# Substitutions in a nanobody against an anti-sigma factor antagonist

The surface covered by the nanobody consisted of helices and adjoining loops on an anti-sigma factor antagonist from the PVC group of bacteria. It mixed aliphatic side chains with polar and charged ones.

Target sequence: MEVDVADRRNDNSLTVTSRPQGQAMVVTPVGDVDLTASPLLRQELKKVQGARPGRIIVDLGQVGYMDSSGLATLVEAMQQARKTGARIVLCALTSRVRSIIEIARLDSVFVIAGTVDESLTA

Starting nanobody (VHH) sequence: EVQLVESGGGLVQPGGSLRLSCAASGFPFEYAFMSWVRQAPGKGLEWIGRILGAEFTLYNPSLQSLVTISRDNSKNTLYLQMNSLRAEDTATYYCARDDLQRSVLDYWGQGTTVTVSS

A model of the two together, with the target as the first chain:
């Protein structure tokens, strides 16, 4: 029986990466976006936006949970995109993430698509 | 311990303006969604608006032209600017923190009273 080596990884369970796809940058958080983890998402979004892409896609398909700190982070990124003329699209929302976005009345404010491919033209 | 303390209320003449402040402590203010709510004497609670992140605001449509919500995260302070005040704006004004996961306002200040009267 192996002791869970990932116990230390639970302190930093969120991983955020980015990649180019077409004319967009795709940002992919994997894990929960809560108060402790939101700075990681913020840092990656700031890095991507500093490169001045015309389109940013946030693939939320591997995010099972998000609280108000995660939402604040996404709102901040959306407002920065507006300032630079970039488009930001959220996609692949899990049911819990969709629910908190709807509770916050942000579902008509964000551009939301089903998949990364759909987000390239949304 | 979460604390929210409103200030800036008082007596103001019709047509006047007033800025309310809400000093926040005990939580990471910059990540919090914050609301203003008011309650006129003998009336129910009326939601004024919400601020998300640094500058993104959503307002009660009936009050949108009368109010501006802002925040200064470096001072942990939420603001409500009110203009062109009328007697019907007489109320106790509360700041509150949004708990979106539970769909409630989970912490409230004690309120500050605004009276609009000649």
């Amino acid at each position: 029986m192996e002791v869970d080596v990932a116990d230390r990884r639970n302190d930093n369970s969120l991983t955020v990466t980015s990649r180019p796809q077409g004319q967009a940058m795709v940002v992919t958080p994997v894990g929960d976006v809560d108060l402790t983890a939101s700075p990681l998402l913020r840092q990656e979004l700031k890095k991507v936006q500093g490169a001045r892409p015309g389109r940013i896609i946030v693939d939320l398909g591997q995010v099972g949970y998000m609280d108000s700190s995660g939402l604040a982070t996404l709102v901040e990124a959306m407002q920065q995109a507006r300032k630079t003329g970039a488009r930001i699209v959220l996609c692949a929302l899990t049911s819990r993430v969709r629910s908190i976005i709807e509770i916050a009345r942000l579902d008509s404010v964000f551009v939301i698509a089903g998949t990364v491919d759909e987000s390239l033209t949304a | 311990e979460v604390q929210l303390v409103e200030s800036g209320g008082g007596l103001v003449q019709p047509g006047g303006s007033l800025r309310l402040s809400c000093a926040a402590s005990g939580f990471p203010f910059e990540y919090a969604f914050m609301s203003w709510v008011r309650q006129a004497p003998g009336k129910g609670l009326e939601w004024i608006g919400r601020i998300l992140g640094a500058e993104f605001t959503l307002y009660n449509p009936s009050l949108q032209s009368l109010v501006t919500i802002s925040r200064d995260n470096s001072k942990n302070t939420l603001y409500l600017q009110m203009n062109s005040l009328r007697a019907e704006d007489t109320a106790t004004y509360y700041c509150a923190r949004d708990d979106l996961q539970r769909s409630v306002l989970d912490y409230w200040g004690q309120g500050t009273t605004v009276t609009v009267s000649s």

All structures and effects on binding described here were computed by a structure prediction model, and none was measured. Residues were numbered sequentially along each chain. Each variant was made from, and compared with, the best design up to that point, called the incumbent. All substitutions were in the binder.

## 1. D98E and S103G

The first variant changed two CDR3 residues, D98E and S103G, in a starting design too uncertainly placed for contacts to be assigned. Predicted affinity increased greatly, and the variant became the incumbent. E98 made no consistent target contact, and G103 only grazed target I103 and R105. The pair may have improved the loop's shape, but neither substitution could be credited alone.

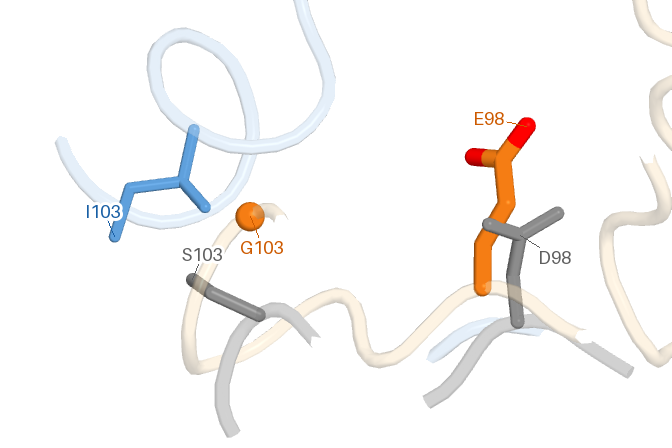
S103G and D98E are shown near target I103, with old side chains in gray, new ones in orange and target residues in blue. These views use one predicted model apiece and draw its polar contacts as dashes; the text goes by what most predictions agree on, which may be fewer bonds.

## 2. G53P and G103M

G53P in CDR2 and G103M replaced glycines that lightly touched the target, the first at A72 and the second at I103 and R105. The pair was predicted to weaken binding sharply and was discarded. The binder could no longer be placed reliably, perhaps because proline restricted the backbone or methionine needed too much room.

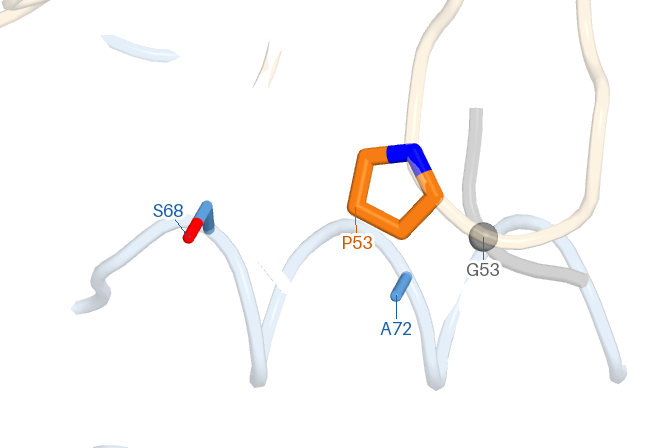
G53P is shown beside target S68 and A72.

## 3. R102F

R102F replaced a CDR3 arginine that only brushed target I103. Predicted affinity was essentially unchanged, and the incumbent stayed. Phenylalanine made the same marginal contact, suggesting that this side chain contributed little.

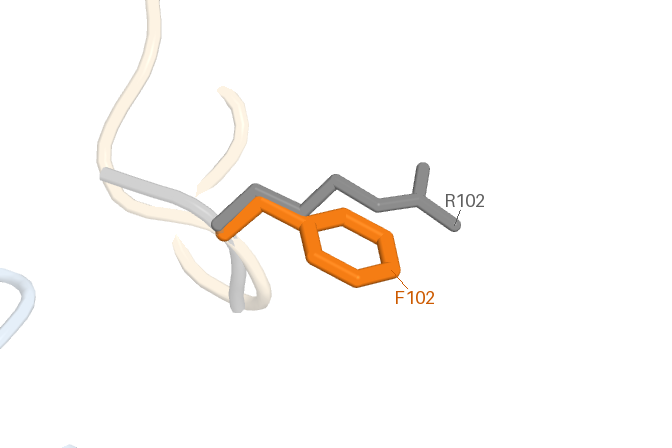
R102F is shown with no target residue close enough to be drawn.

## 4. L100V

L100V shortened a CDR3 leucine that rested against target S68 and A104. Predicted affinity increased, and the substitution was carried forward. Valine lay against target S68 and L71, while binder Q101 gained a hydrogen bond to the backbone of target M66. The smaller side chain probably let the loop settle where its neighbour could form that bond.

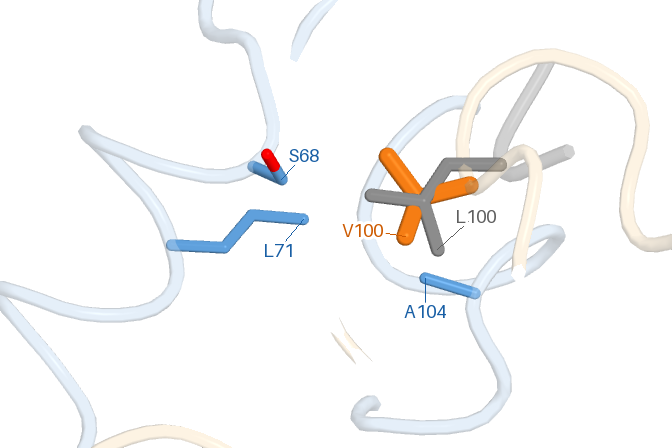
L100V is shown with target S68, L71 and A104.

## 5. E55G

E55G removed a CDR2 glutamate that formed a salt bridge with target K83. A large decrease in predicted affinity followed, so glutamate was kept. Glycine retained only a glancing contact with target Q79. Loss of negative charge near the lysine, or added loop flexibility, may have been responsible.

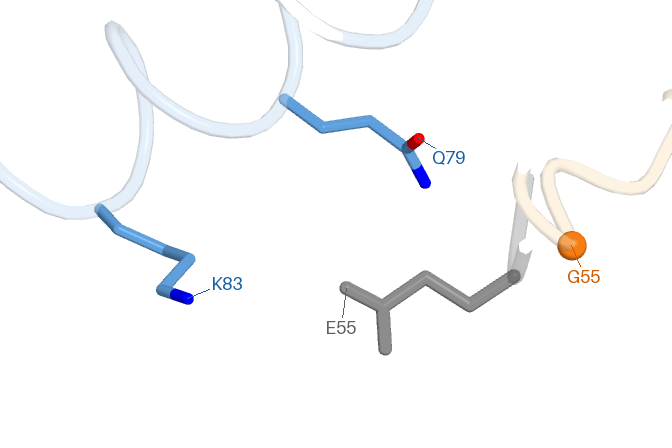
E55G is shown with target Q79 and K83.

## 6. Y31A

Y31A truncated a CDR1 tyrosine that lay against target L35, R42 and S69 and hydrogen-bonded to R42, while its backbone bonded to target S68. Predicted affinity hardly moved, and the incumbent was retained. Alanine kept only the backbone hydrogen bond, so the ring appeared dispensable despite its contacts.

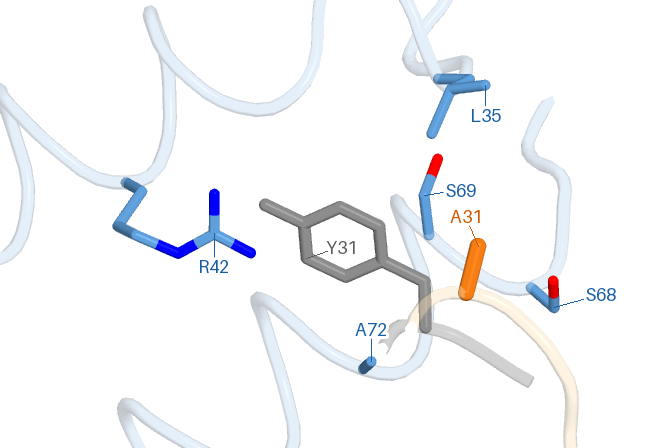
Y31A is shown among target L35, R42, S68, S69 and A72.

## 7. G53R

G53R put a long, basic side chain where glycine had grazed target A72. Binding was predicted to remain about the same, and glycine stayed. Arginine contacted target A72, V75 and Q79 and formed a salt bridge with E76, and the backbone of binder A54 gained a hydrogen bond to target Q79.

However, the arginine sat near the like charge of target R42. Binder Y31 and F33 also lost their packing against target R42 and S68, respectively, and binder E55 lost its salt bridge. The gains and losses plausibly cancelled.

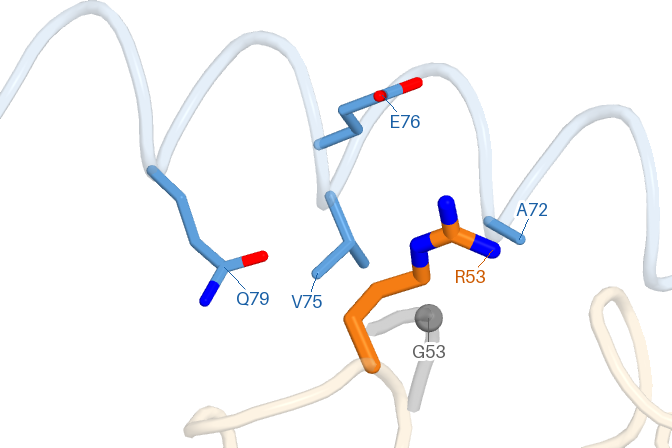
G53R is shown with target A72, V75, E76 and Q79.

## 8. Y31S and Q101F

Y31S removed the ring that met target L35, R42 and S69. Q101F replaced a CDR3 glutamine that rested on target Y65 and hydrogen-bonded to the M66 backbone. Predicted affinity decreased steeply, and neither was kept.

S31 still touched target S69 and kept the backbone bond to S68. F101 contacted target Y65, D67 and I100 without the hydrogen bond. Since alanine had been tolerated at position 31, Q101F was the likelier cause, although it was not isolated.

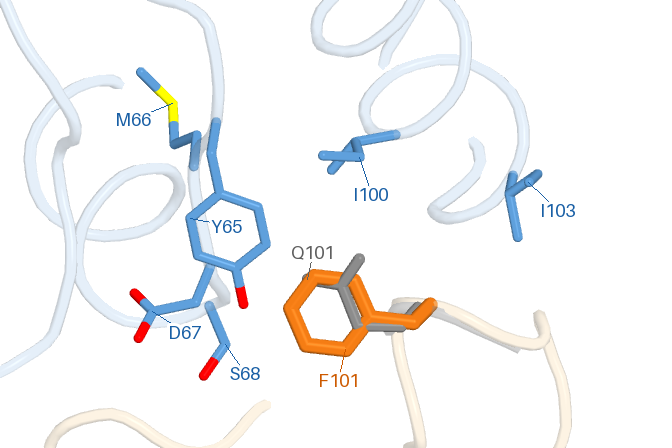
Q101F is shown with target Y65, M66, D67 and I100.

## 9. F33V and V100F

F33V shrank a CDR1 ring seated against target S68, L71, A72 and L106, while V100F enlarged the valine beside target S68 and L71. Together they were predicted to weaken binding severely, and the incumbent stood. No dependable binding geometry emerged. A ring added in CDR3 apparently could not stand in for the one removed from CDR1.

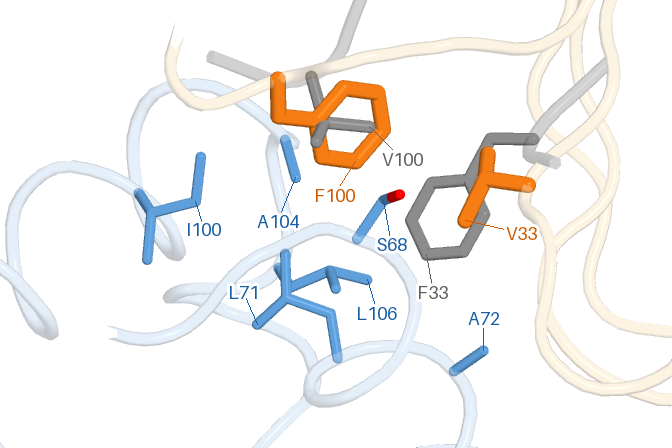
V100F and F33V are shown with target S68, L71, A72, I100, A104 and L106.

## 10. R50E and E55Q

R50E reversed the charge of a CDR2 arginine that hydrogen-bonded to the backbone of target A104 and lay near target R105. E55Q neutralised the partner of target K83. Predicted affinity decreased greatly, and the variant was dropped.

E50 formed a salt bridge with target R105, but the bond to A104 was gone, and Q55 only skimmed target Q79. Binder F33 shifted from target A72 and L106 to A104. The new charge pair seemingly did not offset the losses, which could not be assigned to one substitution.

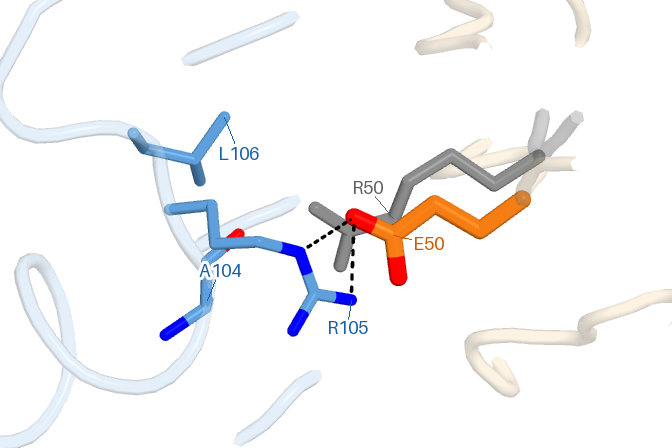
R50E is shown with target A104, R105 and L106.

## 11. Q101G

Q101G removed the glutamine that engaged target Y65 and the M66 backbone. This was predicted to weaken binding, so glutamine remained. Glycine lost both interactions and merely brushed target I103, supporting the inference that the glutamine helped anchor CDR3.

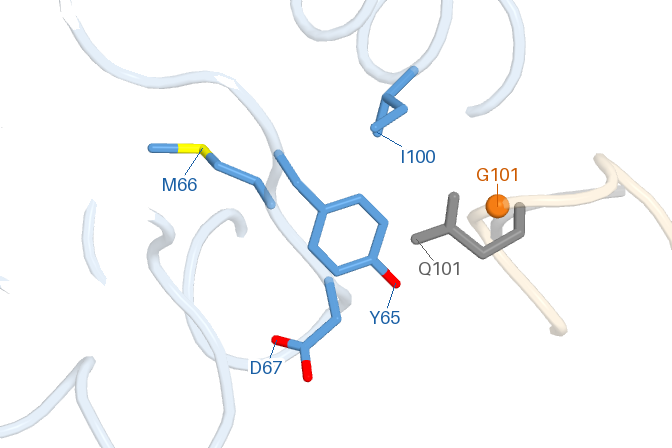
Q101G is shown with target Y65, M66, D67 and I100.

## 12. Y31D and V100I

Y31D replaced the tyrosine lying across target L35, R42 and S69, and V100I lengthened the valine next to target S68 and L71. Predicted affinity decreased, leaving the incumbent in place. D31 kept the backbone bond to target S68 and both touched and hydrogen-bonded to S69. The isoleucine added a contact with target D67. These contacts did not clearly explain the result, and either the new charge or the extra bulk could have been costly.

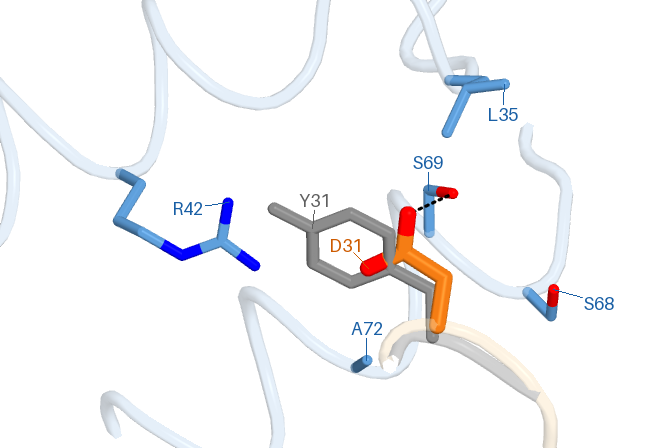
Y31D is shown among target L35, R42, S68, S69 and A72.

## 13. F33Y and F56A

F33Y added a hydroxyl to the ring facing target S68, L71, A72 and L106. F56A removed a CDR2 ring that covered target V75, M78, Q79 and V109. The variant was rejected after a large decrease in predicted affinity. Its placement on the target was uncertain. Lost hydrophobic contact at position 56 or a poorly accommodated hydroxyl at 33 could each have contributed.

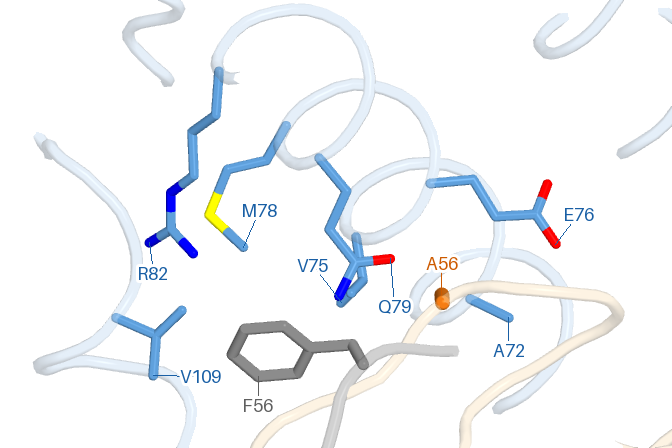
F56A is shown with target V75, M78, Q79 and V109.

## 14. R50Y

R50Y replaced the arginine that bonded to the backbone of target A104 close to the positive charge of target R105. The substitution was predicted to strengthen binding and joined the incumbent. Tyrosine kept the hydrogen bond and also pressed against A104, probably preserving the anchor while relieving charge repulsion.

Elsewhere, binder Y31, F33 and framework W47 gained contacts with target A72, A104 and R105, respectively. Y31 lost its contact with target L35 and its hydrogen bond to R42, and F33 left target L71.

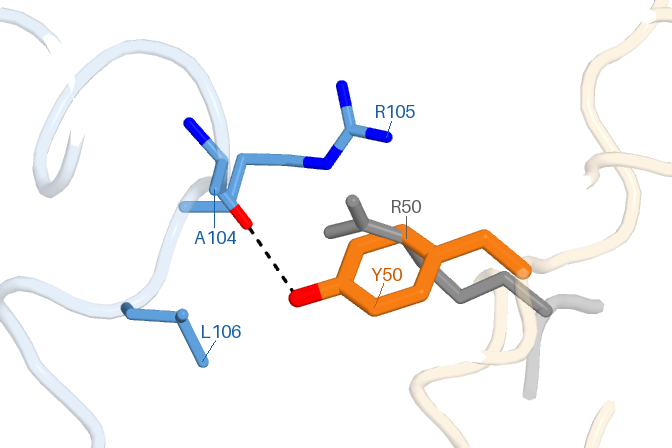
R50Y is shown with target A104, R105 and L106.

## 15. G103R

G103R replaced the CDR3 glycine that lightly touched target I103. Predicted affinity decreased sharply, and glycine was retained. Arginine made fuller contact with target I103, and binder Y31 regained its hydrogen bond to target R42, but binder Q101 lost one to target R96. A side chain here may have disturbed the loop, consistent with the earlier designs carrying serine or methionine.

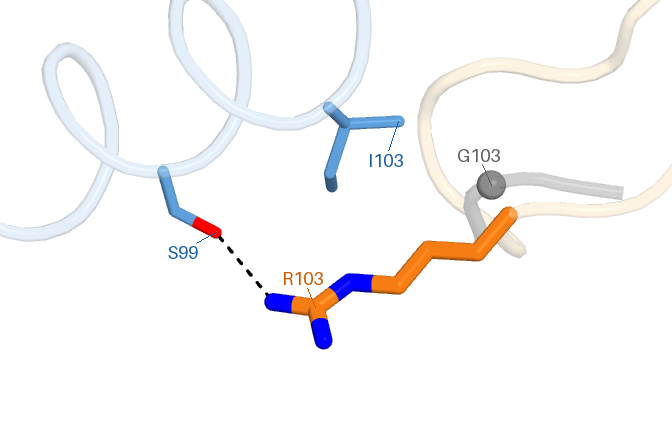
G103R is shown beside target S99 and I103.

## 16. F33Y and F56S

F33Y altered the ring that now rested on target A104, and F56S replaced the one spanning target V75, M78, Q79, L106 and V109. Binding was predicted to weaken greatly, and both were discarded. The model gave no trustworthy arrangement of the complex. Serine seemed a poor match for this largely nonpolar patch, but F33Y was also present, as in variant 13, so the cause remained unresolved.

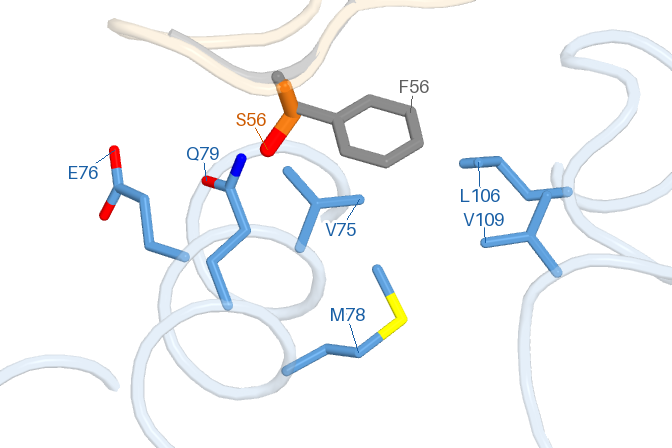
F56S is shown with the variant laid onto the earlier design's pose, near target V75, M78, Q79, L106 and V109.

## 17. E55D

E55D shortened a glutamate that, in this incumbent, only grazed target Q79 and K83. There was no appreciable change in predicted affinity, and glutamate stayed. Aspartate hydrogen-bonded to target Q79, while binder Q101 lost its bond to target R96. Alongside the glycine and glutamine variants, this suggested that negative charge mattered more than a particular salt bridge.

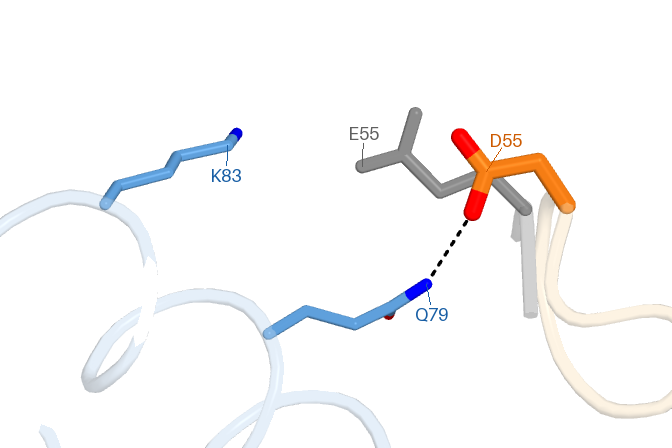
E55D is shown with target Q79 and K83.

## 18. L52Y and F56Y

L52Y enlarged a CDR2 leucine nestled among target S68, L71, A72 and V75. F56Y added a hydroxyl to the ring on target V75, M78, Q79, L106 and V109. Predicted affinity decreased steeply, so the incumbent remained. The binder could not be positioned with confidence, possibly because one or both sites could not accept a larger, more polar side chain.

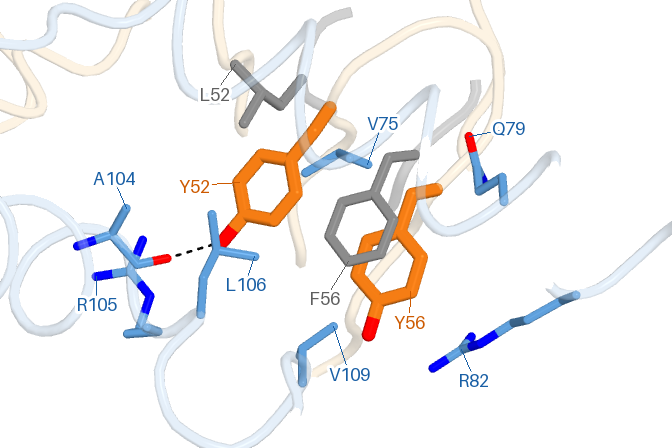
F56Y and L52Y are shown with target V75, Q79, A104, L106 and V109.

## 19. V100F

V100F, this time alone, replaced a valine that now contacted target D67 and I100. It was predicted to weaken binding and was not adopted. Phenylalanine kept those contacts and added target S68 and L71, and binder F33 regained target L71. Binder Q101, however, lost its hydrogen bond to target R96. As with leucine, extra bulk probably made the loop sit less well.

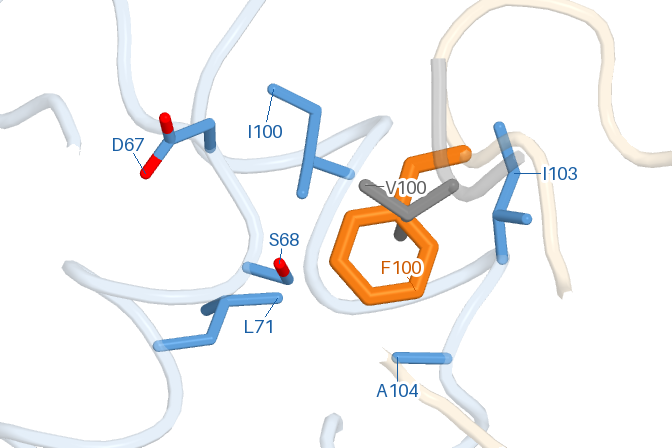
V100F is shown with target D67, S68, L71 and I100.

## The best design and what the target favoured

Variant 14 was the best overall, carrying R50Y, D98E, L100V and S103G. Its predicted affinity was far higher than that of the start, and its interface was modelled with moderate confidence.

Final sequence: EVQLVESGGGLVQPGGSLRLSCAASGFPFEYAFMSWVRQAPGKGLEWIGYILGAEFTLYNPSLQSLVTISRDNSKNTLYLQMNSLRAEDTATYYCAREDVQRGVLDYWGQGTTVTVSS

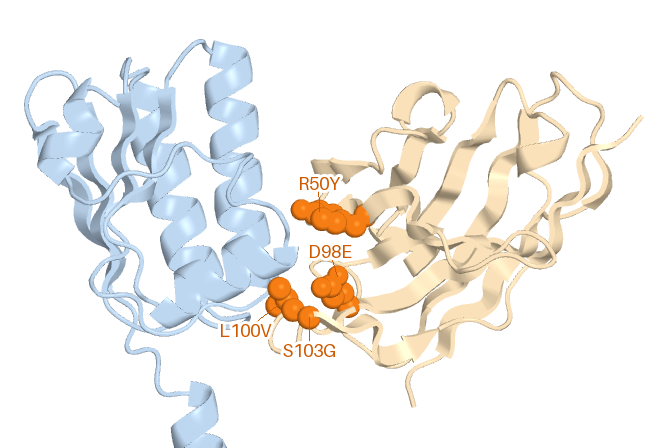
The whole final complex is shown with the target in pale blue, the binder in pale orange and side chains that differ from the start as orange spheres.

The predictions favoured a nonpolar centre, with binder L52 against target L71, A72 and V75, binder F56 over the patch around target M78 and V109, and binder F33 on target A104. These three were changed only in pairs of substitutions, so their individual requirements remained inferences. Around them, the preferred residues hydrogen-bonded to the target's backbone: a neutral tyrosine at binder position 50 to A104, and glutamine at 101 to M66. The model also preferred an acidic residue at binder position 55, compact valine at 100 and glycine at 103. Alanine at 31, arginine at 53 and phenylalanine at 102 were tolerated without benefit.

The predictions argued against bulk at binder positions 100 and 103, a positive charge at 50 beside target R105, removal of the acid at 55 or the glutamine at 101, and changes to the size or polarity of the nonpolar centre. Added contacts alone did not reliably increase predicted affinity.